Nanobody design against PTS sugar transporter subunit IIA

The target is PTS sugar transporter subunit IIA from Lactobacillaceae.

Target sequence: MIPILVITHGESASKLVETAEMITGKQDECQTVKFVMGESLDKLKDDIVDHINKFENTSDMLCLADLKGGTPFNVLVELTKKYPKMDIITGVNVPMLMETFIQRTIGISKENLIRKAIDAGHKGIYRYEHVLSKKDDEEF

Starting nanobody, numbered sequentially along the chain: QVQLQESGGGLVQAGGSLRLSCAVSGITSGFYIVYWYRQAPGKQRELVAIIVSSSYTLYADSAKGRFTISRDNTKNTVYLQMDNLKPEDTAVYYCNARANGKEYWGQGTQVTVSS

Co-folded model of the target and the binder:
Amino acid sequence: MIPILVITHGESASKLVETAEMITGKQDECQTVKFVMGESLDKLKDDIVDHINKFENTSDMLCLADLKGGTPFNVLVELTKKYPKMDIITGVNVPMLMETFIQRTIGISKENLIRKAIDAGHKGIYRYEHVLSKKDDEEF
Amino acid sequence: QVQLQESGGGLVQAGGSLRLSCAVSGITSGFYIVYWYRQAPGKQRELVAIIVSSSYTLYADSAKGRFTISRDNTKNTVYLQMDNLKPEDTAVYYCNARANGKEYWGQGTQVTVSS
């Protein structure tokens, strides 16, 4: 099972995972890290490494960050030197997490998981439109 | 109270077909994910198929091309259509539903495929 690290500014990492878990059920091999106001970059880096060390296999992890170019993202990018197989996706949301948790249960490759997670994150955002049942009957 | 009840198991010859049913009651949200697992004697329980919605289904490699998971929301029932059955498919089949932060299991139904 591909390990998942979720990292965000503030508390949203843990709360996004909690929301997804209400639908997917409890998720093992998933760690959350928050970046708090005033935290040094070294402390954030150490906290990320401490959470990574809780995984059974650290070489094949997927990281989900909130914002491209934010401090959590930039520290992850620096850590790719230590973890050369670490992959990073940004813009984490509930549809992305749901897809990630569901897909990783079925023996998916990390490359395919990344594509599906990104696609789900985009496709899970839509404007409500009425479903018109009349279309099936309109041929008469 | 949430209840899952499997049915449709039995004895079938290799190359035959069975349709399993998982009747789901007591989930009021209308949004729940159903998993089919199986467990052969002396083996670990393994995932067979997942249905998130009628348009979102996933299959283990052992099931792809032979098994079809589907859902009838008007009956709150999930089906596993199993075609071209092999002796290796012999197992107890379990449905599992996940909703509202909780996980629910059925009692299982035996599938036996004779050569």

Every structure here is predicted, and every binding outcome is inferred from those models without any measurement.

Step 1 makes two replacements in the binder, Ile50→Val in CDR2 and Gly101→Asn in CDR3. Ile50 grazes target Ile102, Thr105 and Ile106, while Gly101 shares a backbone hydrogen bond with target Met22. The pair is computed to be unfavorable, so the starting design remains the running best. The variant has no reliable placement on the target, and neither replacement can be blamed alone.

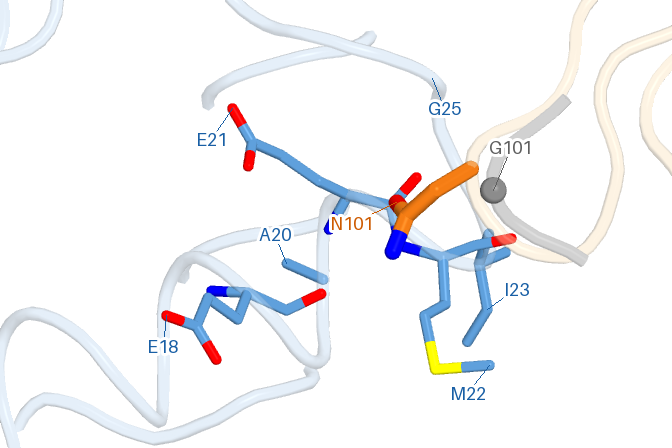
Gly101→Asn on the earlier pose near target Glu21 and Met22, with the old residue gray, the new one orange and target residues blue. These views use one predicted model apiece and draw its polar contacts as dashes; the text counts only contacts that most of the models share.

Step 2 tries Gly30→Ser and Ile33→Leu in CDR1. Gly30 has no lasting contact, and Ile33 rests against target Ile23 and Ile102. Predicted binding is essentially unchanged, and neither is kept. Ser30 stays free, while Leu33 holds both partners and adds target Thr24, suggesting that either aliphatic shape fits.

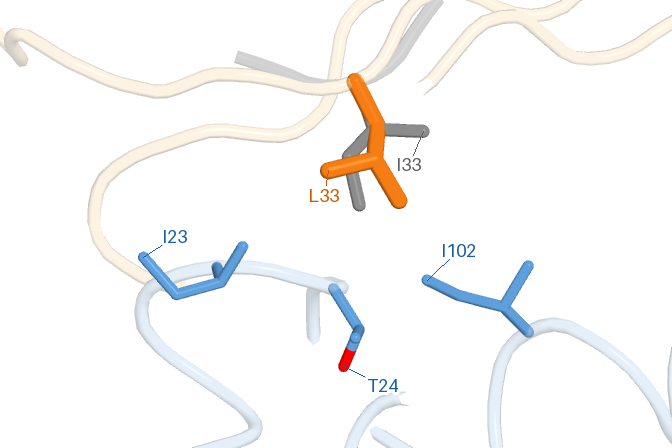
Ile33→Leu beside target Ile23, Thr24 and Ile102.

Step 3 makes Tyr35→Ile in CDR1, where the tyrosine brushes target Thr24. This is predicted to diminish binding and is dropped. No dependable pose emerges. So faint a contact hardly explains the loss, although a β-branched side chain may fit poorly among the neighboring binder residues.

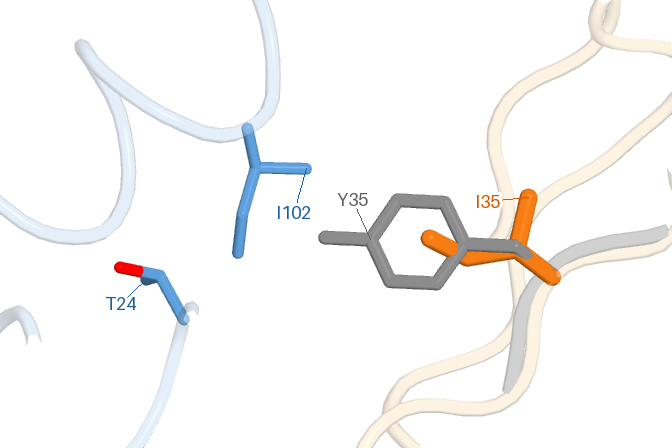
Tyr35→Ile on the earlier pose, with target Thr24 and Ile102.

Step 4 combines Tyr56→Ile in CDR2 with Ala99→Phe in CDR3. Tyr56 lies against target Glu99 and hydrogen-bonds to it and Gln103, while Ala99 skims target Met22. The result is a predicted loss, and the running best stands. The complex cannot be modelled with confidence. Isoleucine lacks the hydrogen-bonding hydroxyl and phenylalanine may crowd the loop, so either could be responsible.

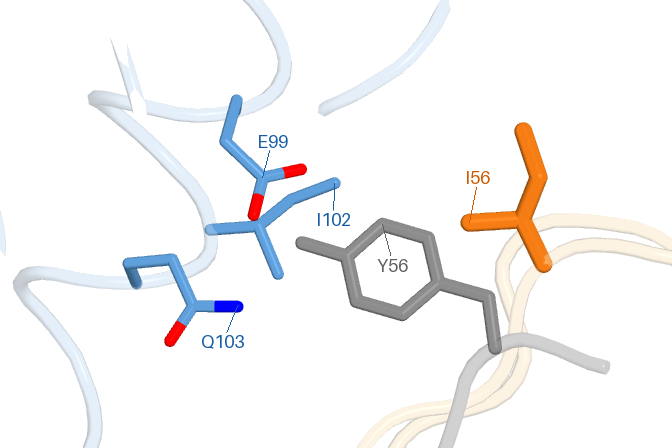
Tyr56→Ile with target Glu99, Ile102 and Gln103.

Step 5 makes Gly101→Arg alone, at the CDR3 glycine whose backbone bonds to target Met22. The variant is predicted to bind more tightly and becomes the running best. Arg101 lies along target Glu18, Glu21 and Met22, forms salt bridges with both glutamates, and makes a backbone hydrogen bond with Glu21. A long, positively charged side chain appears to suit this acidic helix, offering both packing and charge pairing.

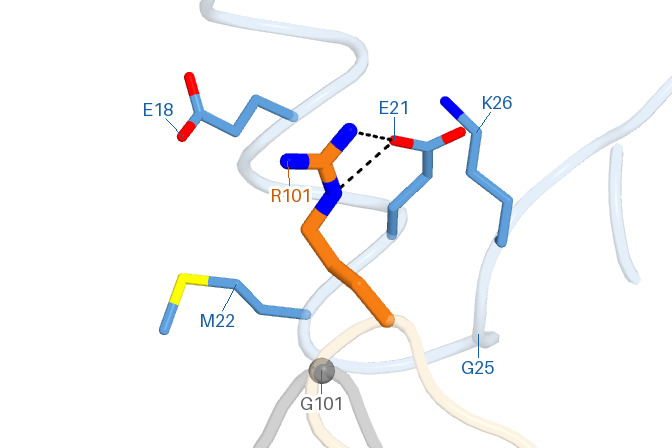
Gly101→Arg with target Glu18, Glu21 and Met22.

Step 6 pairs Phe31→Gln in CDR1 with Lys102→Arg in CDR3. Phe31 sits against target Ile23 and Phe140, and Lys102 just reaches target Gly25. The pair is computed to be about neutral and is not carried forward. Gln31 has no stable partner, and Arg102 brushes target Gly25 and Lys26. Binder Tyr56 gains packing against target Glu99, while Arg101 loses its salt bridge to target Glu18, so the changes may offset one another.

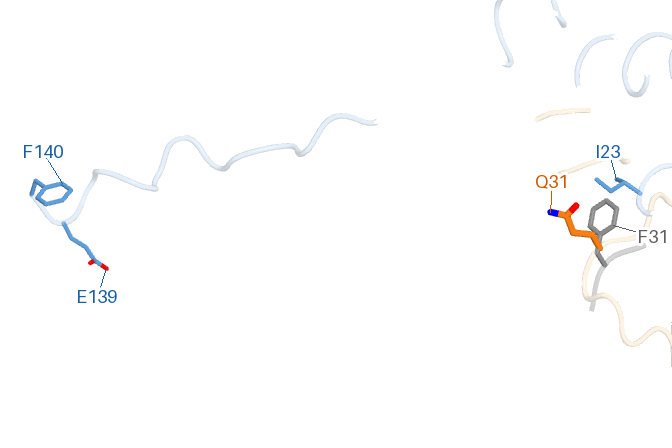
Phe31→Gln with target Ile23, Glu139 and Phe140.

Step 7 tries Ile33→Trp and Arg101→Pro. Ile33 contacts target Ile102, and Arg101 pairs with target Glu18 and Glu21. Predicted binding is far weaker, and both are discarded. There is no trustworthy pose, but proline has neither a charge nor a backbone NH to donate, and tryptophan may be too bulky for its site.

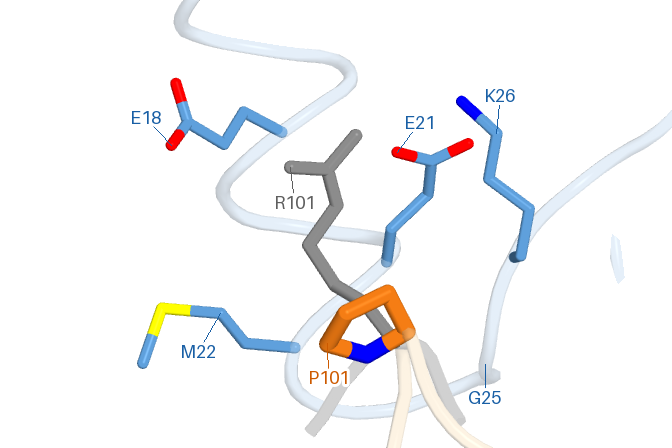
Arg101→Pro on the earlier pose, with target Glu18, Glu21 and Met22.

Step 8 makes Phe31→Met and Tyr35→Leu in CDR1. Phe31 meets target Ile23 and Phe140, while Tyr35 lightly touches target Thr24 and Thr105. Together they are predicted to boost binding, and both enter the running best. Met31 keeps Ile23, Leu35 grazes Thr105, and binder Ile50 now settles against that threonine. Slimmer nonpolar side chains may let the surfaces seat better, though the credit cannot be divided. Unlike the isoleucine of step 3, leucine does not branch next to the backbone.

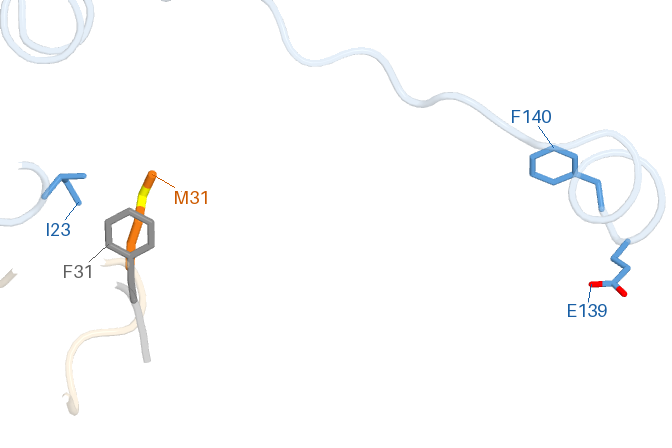
Phe31→Met with target Ile23, Glu139 and Phe140.

Step 9 brings Ile33→Leu together with Glu103→Gln in CDR3. Ile33 now leans on target Thr24 and Ile102, and Glu103 has no consistent partner. This is a predicted gain, and both are kept. Leu33 has the same partners, while binder Gln103 just reaches target Lys26. The contacts do little to explain the result. Removing a negative charge near an acidic surface may help, but the background differs from step 2, so neither replacement is isolated.

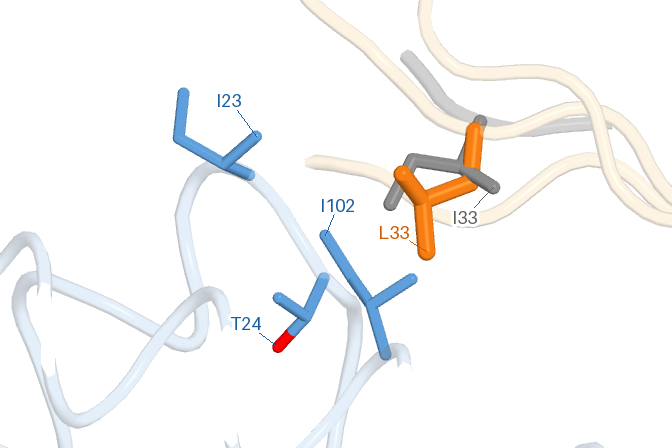
Ile33→Leu with target Ile23, Thr24 and Ile102.

Step 10 makes Ser54→Glu and Leu58→Val in CDR2. Ser54 has no regular contact, whereas Leu58 lies across target Ile102, Gln103 and Ile106. The variant is predicted to bind more weakly and is set aside. Glu54 finds no partner, and Val58 loses Ile102. Binder Ile50 and Ala60 pick up target Ile102 and Ile106 respectively, but Tyr56 loses its hydrogen bond to target Gln103 and Arg101 its packing against target Met22. The shorter valine may shift the fit, and the added charge may also cost something.

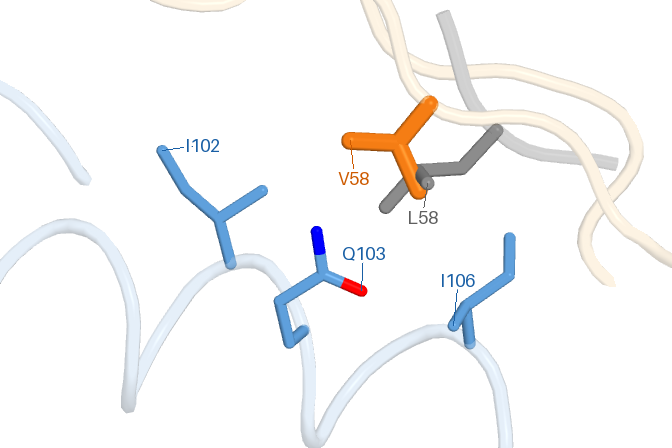
Leu58→Val with target Ile102, Gln103 and Ile106.

Step 11 tries Arg98→Tyr and Arg101→Lys in CDR3. Arg98 rests on target Thr24. Arg101 covers target Glu18, Glu21 and Met22, salt-bridges Glu21, and bonds through its backbone to Glu21 and Lys26, despite that lysine's like charge. The predicted loss is large, and neither is kept. The binder adopts another pose, with Tyr98 against target Thr105 and hydrogen-bonded to its backbone, and Lys101 disengaged. Positive charge alone may be insufficient at 101, though the tyrosine could equally drive the move.

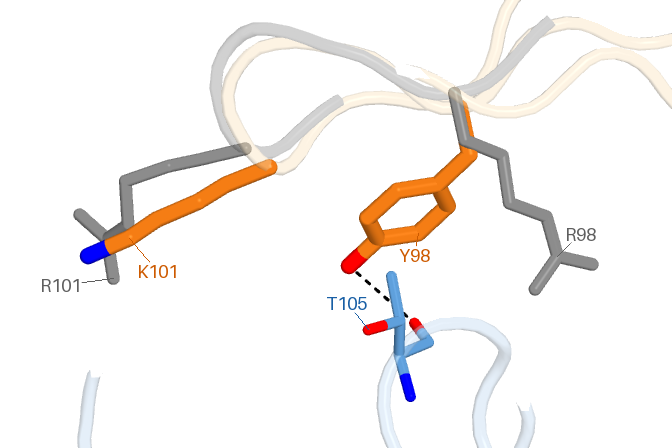
Arg101→Lys and Arg98→Tyr with target Thr105, the old binder overlaid on the new pose.

Step 12 combines Ala99→Tyr and Arg101→Gln. Ala99 skims target Glu21, Met22, Ile23 and Gly25, beside the acidic patch that Arg101 occupies. The pair is computed to be strongly unfavorable and is dropped. No credible pose results. Glutamine cannot form a salt bridge, and tyrosine may lack room so close to the target.

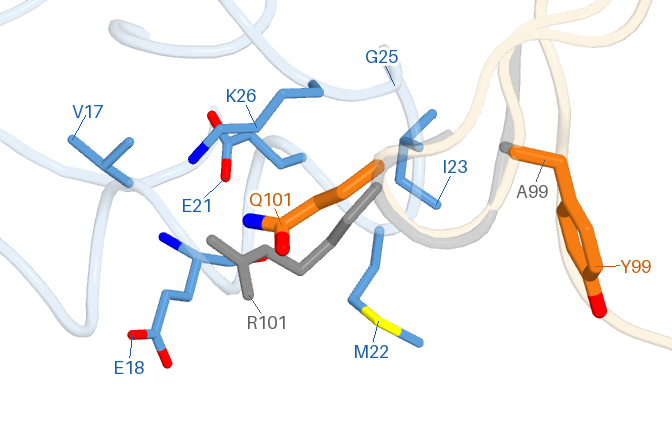
Arg101→Gln and Ala99→Tyr on the earlier pose, with target Glu18, Glu21, Met22 and Ile23.

Step 13 makes Leu33→Val, where the leucine contacts target Thr24 and Ile102. Predicted binding is weaker, so leucine stays. Val33 keeps only Ile102, probably because it is too short to span both residues.

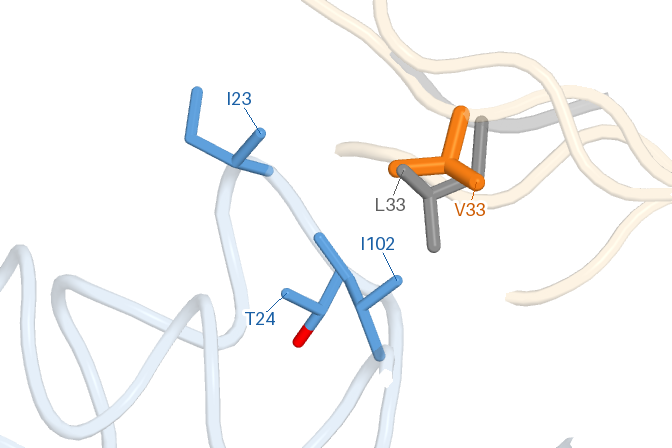
Leu33→Val with target Ile23, Thr24 and Ile102.

Step 14 makes Tyr56→Leu. The tyrosine hydrogen-bonds to target Glu99 and Gln103 and lies against Glu99 and Ile102. The replacement is predicted to diminish binding sharply and is rejected. Leu56 makes no persistent contact, which suggests that this site needs the ring's reach and its polar tip.

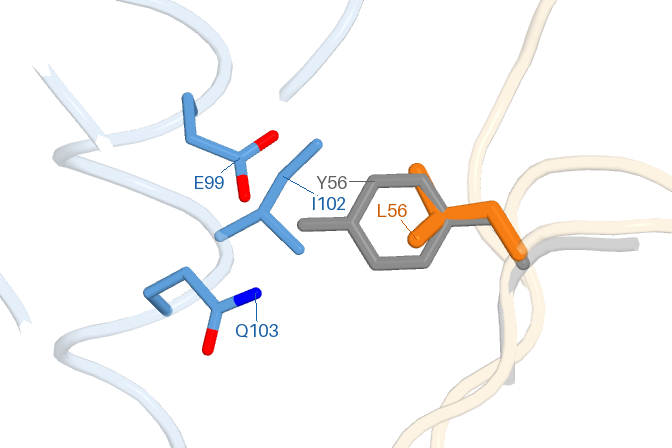
Tyr56→Leu with target Glu99, Ile102 and Gln103.

Step 15 pairs Ala99→Ser with Arg101→Asp. Ala99 lightly touches the target around Met22, and Arg101 holds its salt bridge to target Glu21. The variant is predicted to bind much more weakly, leaving the running best in place. Its placement is uncertain. Repulsion between aspartate and target Glu18 and Glu21 is a plausible cause, though the serine's share is unknown.

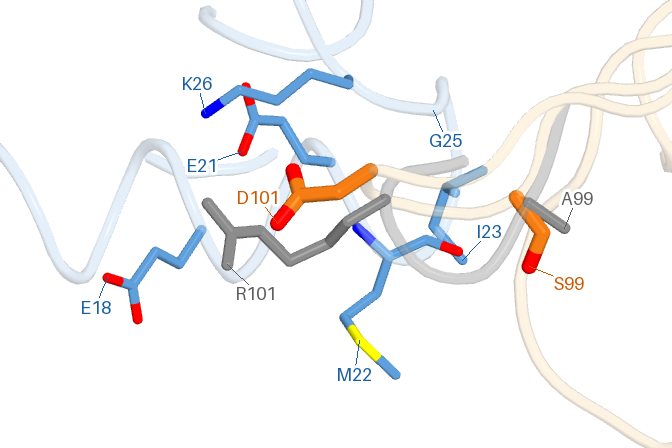
Arg101→Asp and Ala99→Ser on the earlier pose, with target Glu18, Glu21 and Met22.

Step 16 makes Val52→Phe and Ser55→Thr in CDR2. Val52 sits on target Ile102, and Ser55 has no stable contact. The pair is computed to be favorable, and both are kept. Phe52 contacts target Ile23 and Met98 instead, while Thr55 stays free. The larger ring plausibly bridges nonpolar side chains from two helices, although no variant tests it alone.

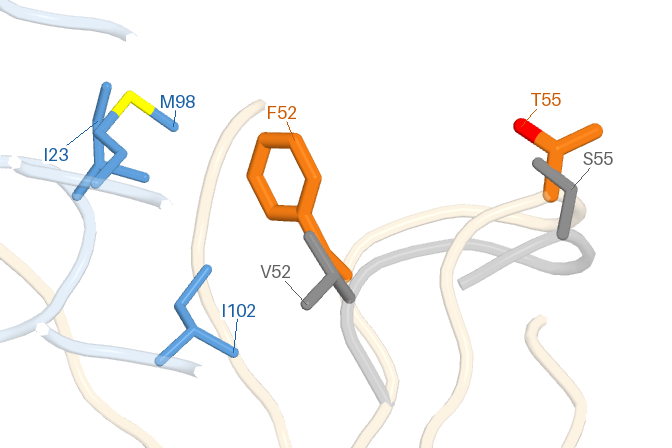
Val52→Phe and Ser55→Thr with target Ile23, Met98 and Ile102.

The best design overall carries Phe31→Met, Ile33→Leu, Tyr35→Leu, Val52→Phe, Ser55→Thr, Gly101→Arg and Glu103→Gln. Its predicted binding is far stronger than that of the starting design, and its interface is modelled with moderate confidence.

Final sequence: QVQLQESGGGLVQAGGSLRLSCAVSGITSGMYLVLWYRQAPGKQRELVAIIFSSTYTLYADSAKGRFTISRDNTKNTVYLQMDNLKPEDTAVYYCNARANRKQYWGQGTQVTVSS

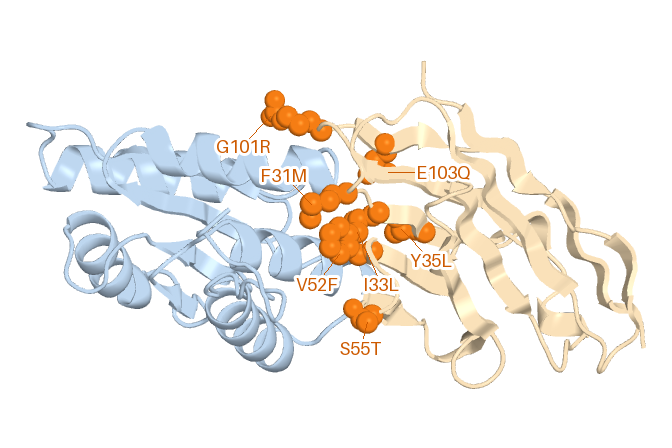
The whole final complex, with the target pale blue, the binder pale orange and side chains that differ from the start as orange spheres.

Against this target, the predictions favor two polar anchors on the binder, each supported by a single replacement: arginine at 101, facing target Glu18 and Glu21, and tyrosine at 56, hydrogen-bonded to target Glu99 and Gln103. Backbone hydrogen bonds from binder Asn100 and Arg101 also tie CDR3 to target Glu21, Met22 and Lys26.

Elsewhere they favor nonpolar side chains with enough reach. Binder Met31 and Phe52 cover target Ile23, with the ring extending to Met98, and Leu33 spans target Thr24 and Ile102. Binder Leu47, Ile50 and Leu58 gather around target Thr105 and Ile106.

The predictions argue against valine at binder position 33, isoleucine at 35 and an aliphatic residue at 56. On the less direct evidence of paired replacements, they also favor keeping both Arg98 and Arg101, retaining the small Ala99, and not shortening Ile50 or Leu58.